Q: What are the two sequences?

A: The target is a glycosyl hydrolase from Acidobacteriota, possibly just one domain of it: MHKIARHDGVPGRLYMQNHGGWADWTGPGGPRPDIGVLRSDDYGHSWRSIAKGLPSDFGFPIVVHPHDADTVYVMPLEPATRSCPGGAPAVWRSENGGESWSRLARGLPKKQSYFTVLRDAMDVDRLKAPALYFGTTTGQLWIGREGGEQWDCLFDSLPPIHNVKVAVV

The starting binder is a minibinder of 86 residues: SNRIYRLLLVLGEVQEDGEEAEDPDEEGSYFILYIIILNSPARVAAVGYINLREVKSEEELERRTERIASSLLAEVKAREAAESNN

Modelled complex:
């Protein structure tokens, strides 16, 4: 019920998208403190929310930039429908360890796209100028060039995508 | 570099004909594993399959996925290397 991302060069720094169970979202007092978009600086012994500025702290994938432990990407979803908020998908990027977030949506649909991106369906390559990749439950495969600054659809009619992994050879 | 190949392993779920199944979980879903080469244009280089009816746990699914993906990736790498030398 969670995804952890880490950078090899800063092993004590972890990022987590913990969407919890249904009870964790609907229980008294709202979501638990360890639910949402989280960061640890002590090998997972303690966690704090870094979701301020996001449209939702619910979602599935999280990835960290291969060359910068302070750059992290998430894809917020509507909790009730598990789909893109307002039908307008976006990847959100922090470049300061989760202290603030920018919306990356250039080239993505601006409306009428209510897909889900699953926990293992987003990845980032290790090239000098990395690209991001995500697959959707409606069968689209997207590439986000220049760290997600520009999105292009590579395939639009694959089966529902559960997993995307990039290798550079 | 334009000469570097980016390969994606993409797992899609396909459900077989469910008209005769009484239990949706038993309709014989399977994963299709695509190895995609990211050149211009992107293309499917290899395809593999996992019949989900034959998988008894999440751990077994992960192991089978990794084994099949590794095999497909090795085949693609060998093919691309051979074609580059010709």
């Amino acid at each position: 019920m969670h995804k952890i991302a880490r950078h090899d060069g800063v092993p004590g720094r972890l990022y987590m998208q913990n969407h919890g169970g249904w009870a964790d979202w609907t229980g008294p007092g709202g979501p638990r403190p360890d639910i949402g978009v989280l960061r640890s600086d002590d090998y997972g012994h303690s966690w704090r929310s870094i979701a301020k500025g996001l449209p939702s702290d619910f979602g599935f994938p999280i990835v960290v930039h291969p060359h910068d432990a302070d750059t992290v990407y998430v894809m917020p979803l509507e909790p009730a429908t598990r789909s893109c908020p307002g039908g307008a998908p976006a990847v959100w990027r922090s470049e300061n360890g989760g202290e603030s977030w920018s919306r990356l949506a250039r080239g993505l649909p601006k409306k009428q796209s209510y897909f889900t991106v699953l926990r293992d369906a987003m990845d980032v390559d290790r090239l000098k100028a990395p690209a991001l990749y995500f697959g959707t439950t409606t069968g689209q495969l997207w590439i986000g060039r220049e760290g997600g600054e520009q999105w292009d659809c590579l395939f639009d009619s694959l089966p529902p995508i559960h997993n995307v992994k990039v290798a550079v050879v | 570099s334009n000469r570097i190949y980016r390969l994606l392993l993409v797992l899609g779920e396909v459900q077989e004909d469910g008209e005769e199944a009484e239990d949706p979980d038993e309709e014989g879903s399977y994963f299709i594993l695509y190895i995609i080469i990211l050149n211009s244009p992107a293309r499917v280089a290899a395809v593999g399959y996992i019949n989900l009816r034959e998988v008894k746990s999440e751990e077994e699914l992960e192991r089978r996925t990794e084994r099949i993906a590794s095999s497909l990736l090795a085949e693609v790498k060998a093919r691309e290397a051979a074609e580059s030398n010709n």

Q: Where do they meet?

A: The binder's first strand runs along the target's last stretch, from Pro160 to Val169, pairing with it through backbone hydrogen bonds. Binder side chains rest on a largely hydrophobic surface that includes the target's Tyr133, Leu141, Phe155, Pro159 and Val166, with the charged Asp125 and Arg145 nearby. However believable they look, all the structures and binding effects here are predictions, not measurements. Each trial alters the template, meaning the best design so far, and is compared with it.

Q: What does the first trial show, with glycine in place of the binder's Leu9?

A: Computed binding goes down. Leu9, in the middle of the first strand, makes a backbone hydrogen bond with the target's Lys165. Glycine loses that bond and only grazes Ile161 and Asn163. Its flexibility probably makes it a poor support for a strand that has to stay extended. The template keeps leucine.

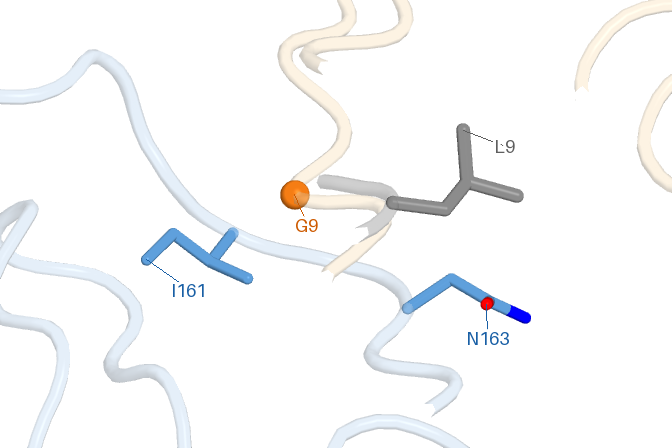
Glycine in place of Leu9 near the target's Ile161 and Asn163, with the old binder laid onto the new pose; in the close-ups, the old side chain is gray, the new one orange and target residues blue. Dashes in these pictures mark polar contacts in a single prediction; the description keeps to bonds found in a majority of the models.

Q: And alanine in place of Gly12, further along that strand?

A: The modelled interface improves. Glycine only brushes the target's Pro159, Pro160 and Ile161, whereas alanine's methyl group settles against Pro159. The gain plausibly comes from that nonpolar contact and a less flexible backbone. Ala12 joins the template.

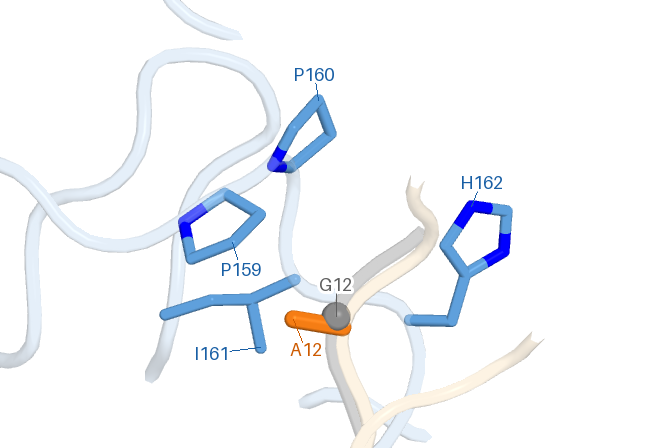
Alanine in place of Gly12, with the target's Pro159, Pro160, Ile161 and His162.

Q: What about tyrosine in place of Ile36, on the binder's second strand?

A: Computed binding stays about level. Isoleucine rests on the target's Phe155, while tyrosine gives that up and makes only a glancing contact with Val169. Elsewhere, the binder's Glu13 gains contact with the target's Pro160 and its Val14 leaves Pro159, among other small changes that may offset one another. Ile36 stays.

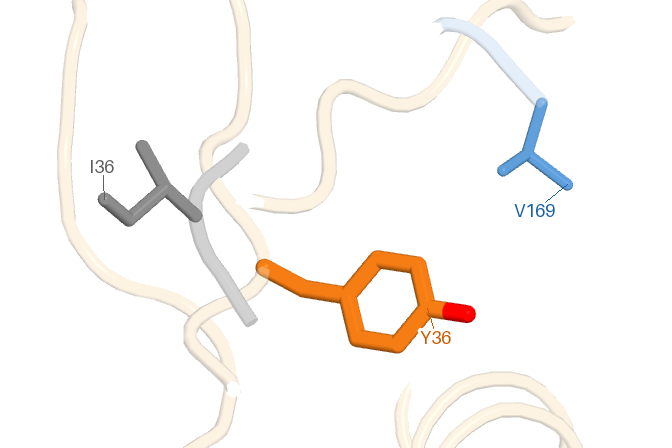
Tyrosine in place of Ile36, with the target's Val169 and the old binder laid onto the new pose.

Q: How does glutamate in place of the binder's Leu8 fare?

A: The modelled interface deteriorates sharply. Leucine lies against the target's Tyr133, Leu141 and Val166, but glutamate merely skims Asn163, Val164 and Lys165. The binder shifts, and its Tyr5 loses a backbone hydrogen bond with the target's Val169. The likely cause is the cost of pulling a charged group out of water onto a hydrophobic patch. The swap is dropped.

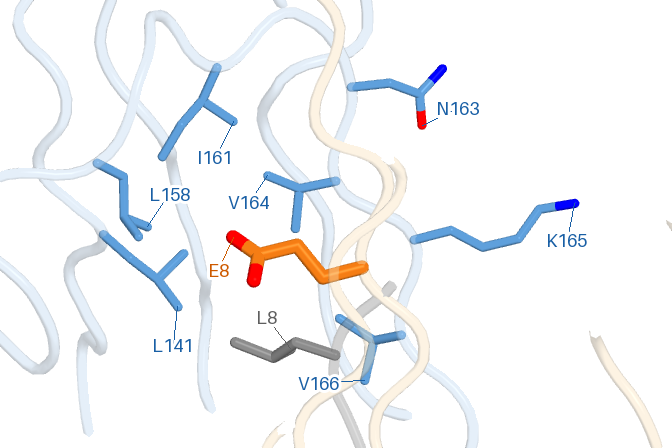
Glutamate in place of Leu8, with target residues including Leu141, Val164, Lys165 and Val166.

Q: The next trial has valine in place of Tyr5 and isoleucine in place of Val10, both in the binder's first strand. What happens?

A: Computed binding goes down a long way, and the pose moves. Position 5 trades its backbone bond with the target's Val169 for contact with Leu127 and Val166. Position 10 leaves the target's Leu141 and Ile161 and bonds to the backbone of His162 and Asn163, previously the partners of the binder's Leu11. This suggests that the strand has slipped out of register. Neither swap can be blamed alone, and neither is kept.

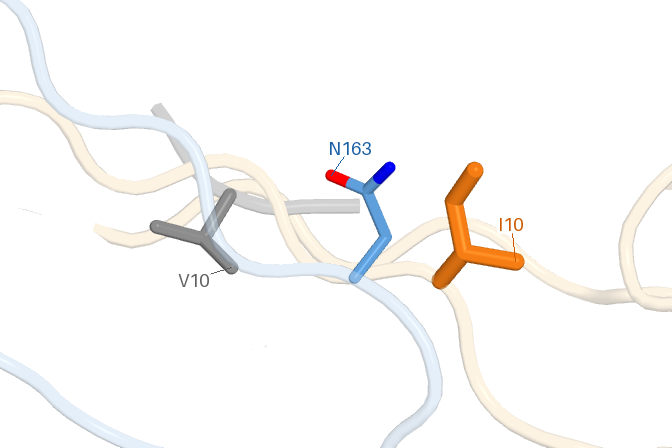
Isoleucine in place of Val10, with the target's Asn163 and the old binder laid onto the new pose.

Q: What of arginine in place of the binder's Glu13, together with aspartate in place of its Glu58?

A: The modelled interface is about as good as before. Arg13 retains the backbone bond with the target's Pro160 and still leans on His162, though glutamate's hydrogen bond to that histidine goes. In the binder's helix, Glu58 forms a salt bridge with the target's Arg119, while the shorter aspartate finds no lasting partner. Both polar contacts appear dispensable, and the template is unchanged.

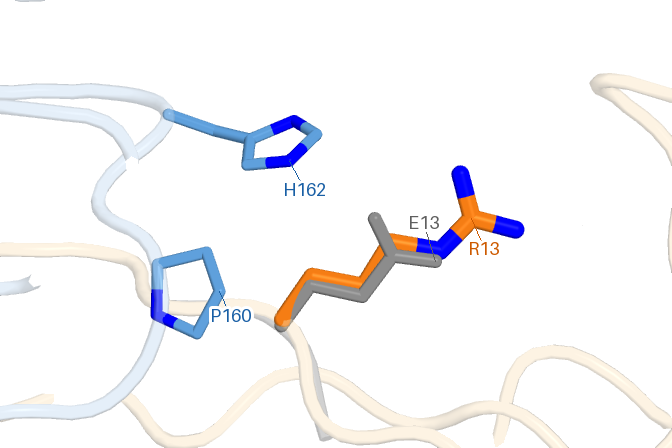
Arginine in place of Glu13, with the target's Pro160 and His162.

Q: And histidine in place of the binder's Tyr5, with lysine in place of its Leu11?

A: Computed binding goes up. His5 keeps the backbone bond with the target's Val169, and Lys11 keeps those with His162 and Asn163, along with the packing against Asn163. The differences lie elsewhere. The binder's Ala12 gains contact with the target's Ile161, and its Arg6 moves from Leu127 to Tyr133, away from the like charge of Arg145. Less repulsion might help, but this trial cannot divide the credit between the swaps. Both enter the template.

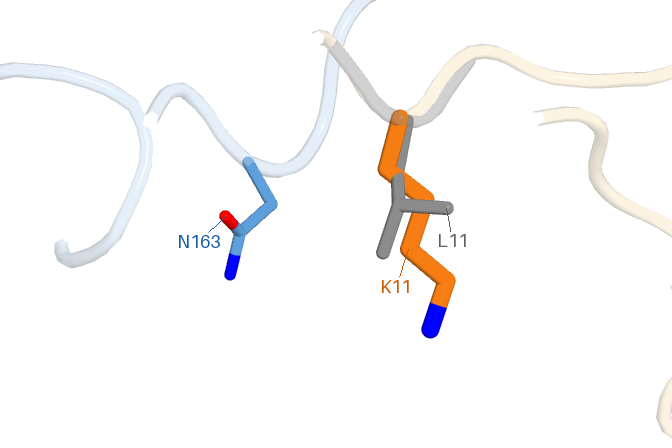
Lysine in place of Leu11, with the target's Asn163.

Q: What does methionine in place of the binder's Leu9 do?

A: Computed binding hardly moves. Methionine preserves the backbone bond with the target's Lys165 and adds side-chain contact with it. Given the glycine result, this position seems to need a residue that supports the strand more than it needs extra packing. Leucine remains.

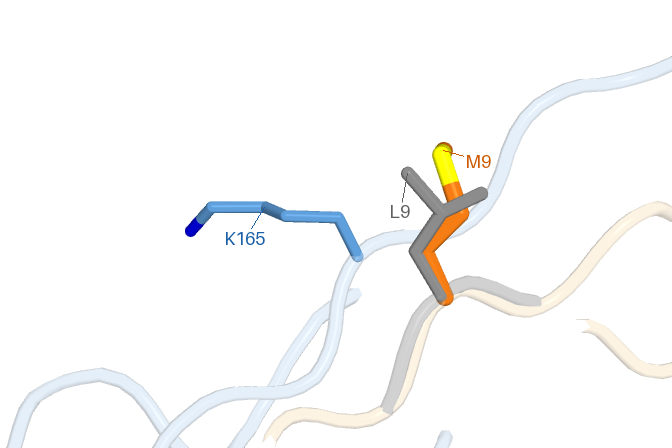
Methionine in place of Leu9, with the target's Lys165.

Q: How about glutamate in place of Pro41, in a binder loop?

A: The modelled interface improves. Proline has no stable contact with the target, whereas Glu41 makes a hydrogen bond to the target's Arg145 through its backbone. Removing the proline ring may let the loop adjust, and a negative charge could suit the neighbourhood of an arginine, although no salt bridge appears. Among other rearrangements, the binder's Val14, Phe31 and Tyr34 gain contact with the target's Pro159, His162 and Leu158, respectively. Glu41 is carried forward.

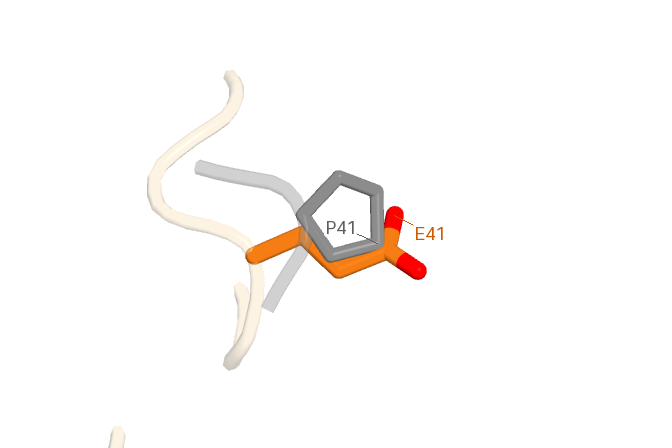
Glutamate in place of Pro41, with no target residue near enough to be drawn.

Q: What comes of asparagine in place of the binder's Glu13?

A: Computed binding is essentially unchanged. Like arginine, asparagine keeps the backbone bond with the target's Pro160 and the packing against His162, but loses the hydrogen bond to that histidine. Charge seems to matter little here. The template retains glutamate.

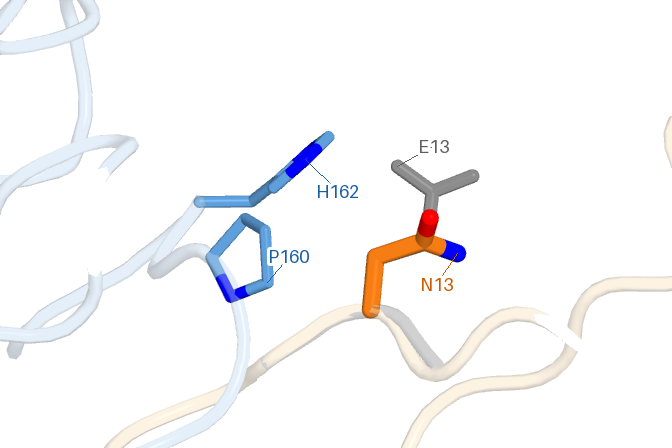
Asparagine in place of Glu13, with the target's Pro160 and His162.

Q: Suppose the binder has methionine in place of Ala12 and proline in place of Ala42?

A: The modelled interface comes out about even. Met12 still touches the target's Pro159 but exchanges Ile161 for Leu158. In the loop, Pro42 lies against the target's Ile143 and Arg145, while the backbone bonds from both Ala42 and Glu41 to Arg145 disappear. New packing may compensate for the lost bonds, though the two swaps cannot be separated. Neither is adopted.

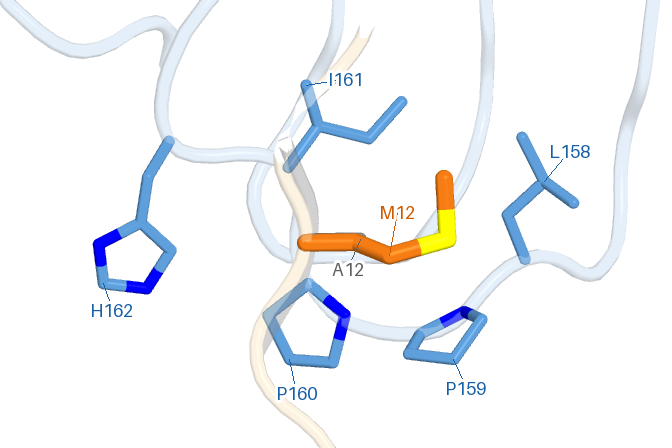
Methionine in place of Ala12, with the target's Leu158, Pro159, Pro160, Ile161 and His162.

Q: And alanine in place of the binder's Leu7?

A: Computed binding holds steady. Alanine makes the same backbone bond with the target's Ala167 and still reaches Val169, so the rest of leucine's bulk apparently adds little. The template stays as it is.

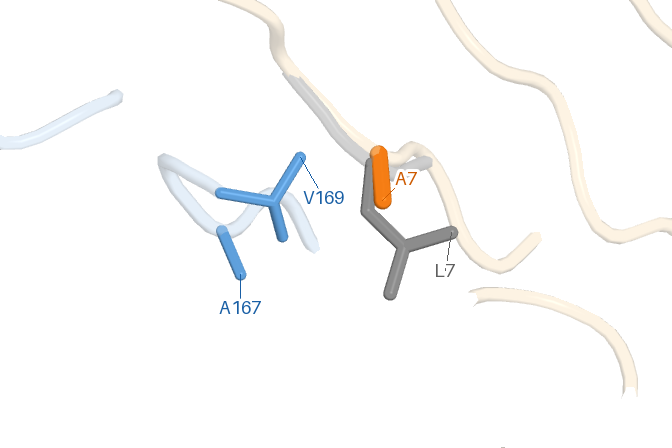
Alanine in place of Leu7, with the target's Ala167 and Val169.

Q: What does glutamate in place of Leu8 do on the present template?

A: Computed binding again goes down steeply. Leucine's packing against the target's Tyr133 and Val166 gives way to faint contacts with Leu141, Asn163, Val164 and Lys165. The loss spreads, as the binder's Val10, Ala12 and Phe31 part from the target's Val164, Ile161 and His162. The swaps adopted in the meantime do not appear to make a charge here tolerable, and Leu8 stays.

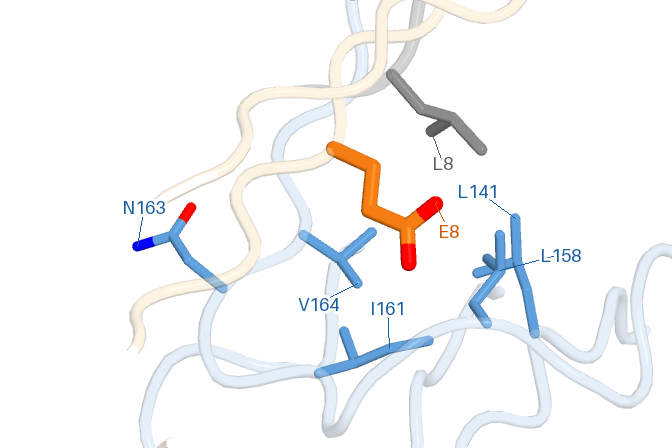
Glutamate in place of Leu8, with the target's Leu141, Leu158, Ile161, Asn163 and Val164, and the old binder laid onto the new pose.

Q: What about leucine in place of the binder's Lys11, restoring the original residue?

A: The modelled interface is much the same. Both residues bond to the backbone of the target's His162 and Asn163, and leucine also rests against Asn163. Lysine is therefore not needed in this setting. That hints that His5 mattered more in the earlier pair, but the template has changed since then, so it remains uncertain. Lys11 is retained.

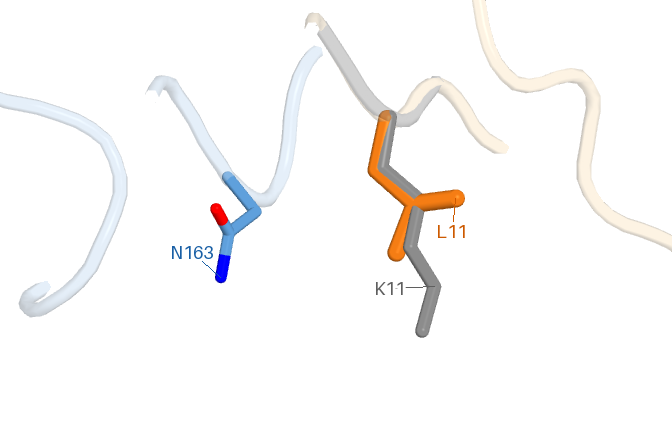
Leucine in place of Lys11, with the target's Asn163.

Q: How does the binder fare with arginine in place of His5 and valine in place of Leu8?

A: Computed binding shows no real change. Arg5 keeps histidine's backbone bond and packing with the target's Val169. Val8 only lightly touches the patch around the target's Tyr133 and Val166, and the binder's Val10 loses contact with Val164. Since looser packing is tolerated, at least alongside Arg5, glutamate's penalty probably owes more to its charge than to the missing leucine contacts. Neither swap is kept.

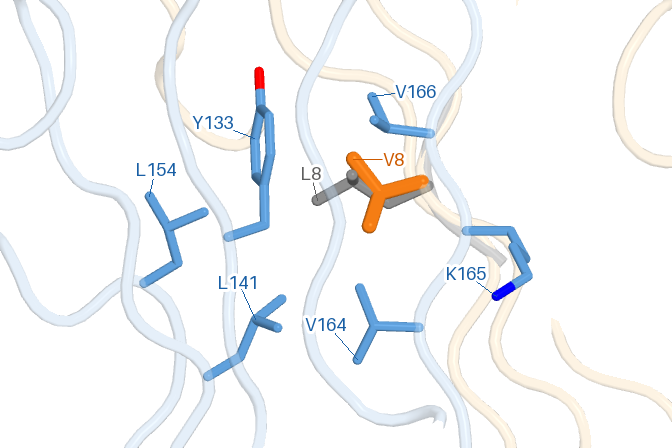
Valine in place of Leu8, with target residues including Tyr133, Leu141 and Val166.

Q: And alanine in place of Leu73, in the binder's helix?

A: The modelled interface neither improves nor deteriorates appreciably. Leucine sits against the target's Val169, which alanine scarcely reaches. This contact at the end of the site seems minor, perhaps because the binder's His5 and Leu7 also cover that valine. Leu73 remains.

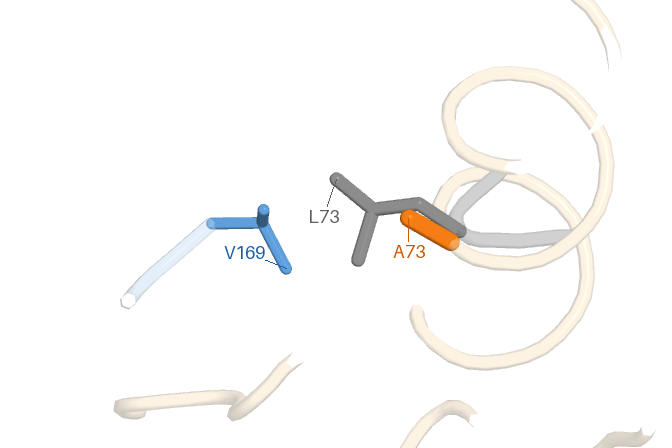
Alanine in place of Leu73, with the target's Val169.

Q: What happens with tyrosine in place of the binder's Lys11?

A: Computed binding stays about where it is. Tyrosine maintains the backbone bonds with the target's His162 and Asn163 and adds packing against Asn163. With charged, aliphatic and aromatic residues performing alike, the backbone seems to do the work here. The template keeps lysine.

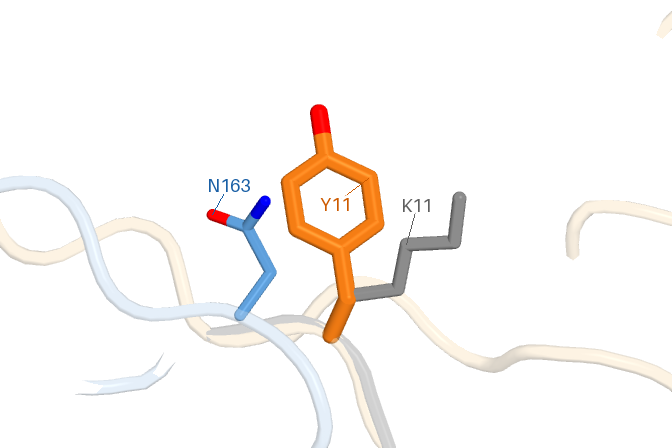
Tyrosine in place of Lys11, with the target's Asn163.

Q: Which design comes out best overall?

A: The one with histidine in place of Tyr5, lysine in place of Leu11, alanine in place of Gly12 and glutamate in place of Pro41. Its computed binding is far above the starting binder's, and its interface is predicted with confidence. Its sequence is: SNRIHRLLLVKAEVQEDGEEAEDPDEEGSYFILYIIILNSEARVAAVGYINLREVKSEEELERRTERIASSLLAEVKAREAAESNN

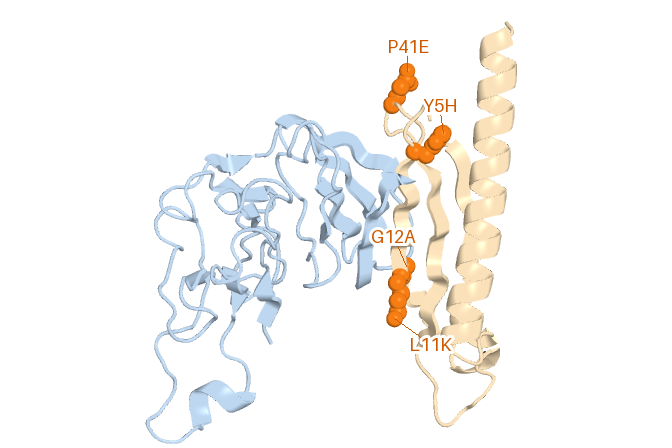
The whole final complex, with the target pale blue, the binder pale orange and the side chains that differ from the start as orange spheres.

Q: So what does this target want from a binder?

A: The predictions favor a strand held in register, with binder positions 5, 7, 9, 11 and 13 bonded to the target's backbone between Val169 and Pro160. These positions accept varied side chains: alanine serves at 7, methionine at 9, leucine, lysine or tyrosine at 11, and glutamate, asparagine or arginine at 13.

Between them, the models favor nonpolar side chains on the target's hydrophobic surface: Leu8 on Tyr133 and Val166, Val10 on Leu141, Ile161 and Val164, and Ala12 on Pro159. At the edges, the best design has the binder's Arg6 in a salt bridge with the target's Asp125, and its Ile36, Val44 and Val47 around Phe155. Glutamate is favored over proline at 41, near the target's Arg145.

The predictions argue against glycine at 9 or 12, and strongly against glutamate at 8 and the pairing of valine at 5 with isoleucine at 10, which appears to pull the strand out of register.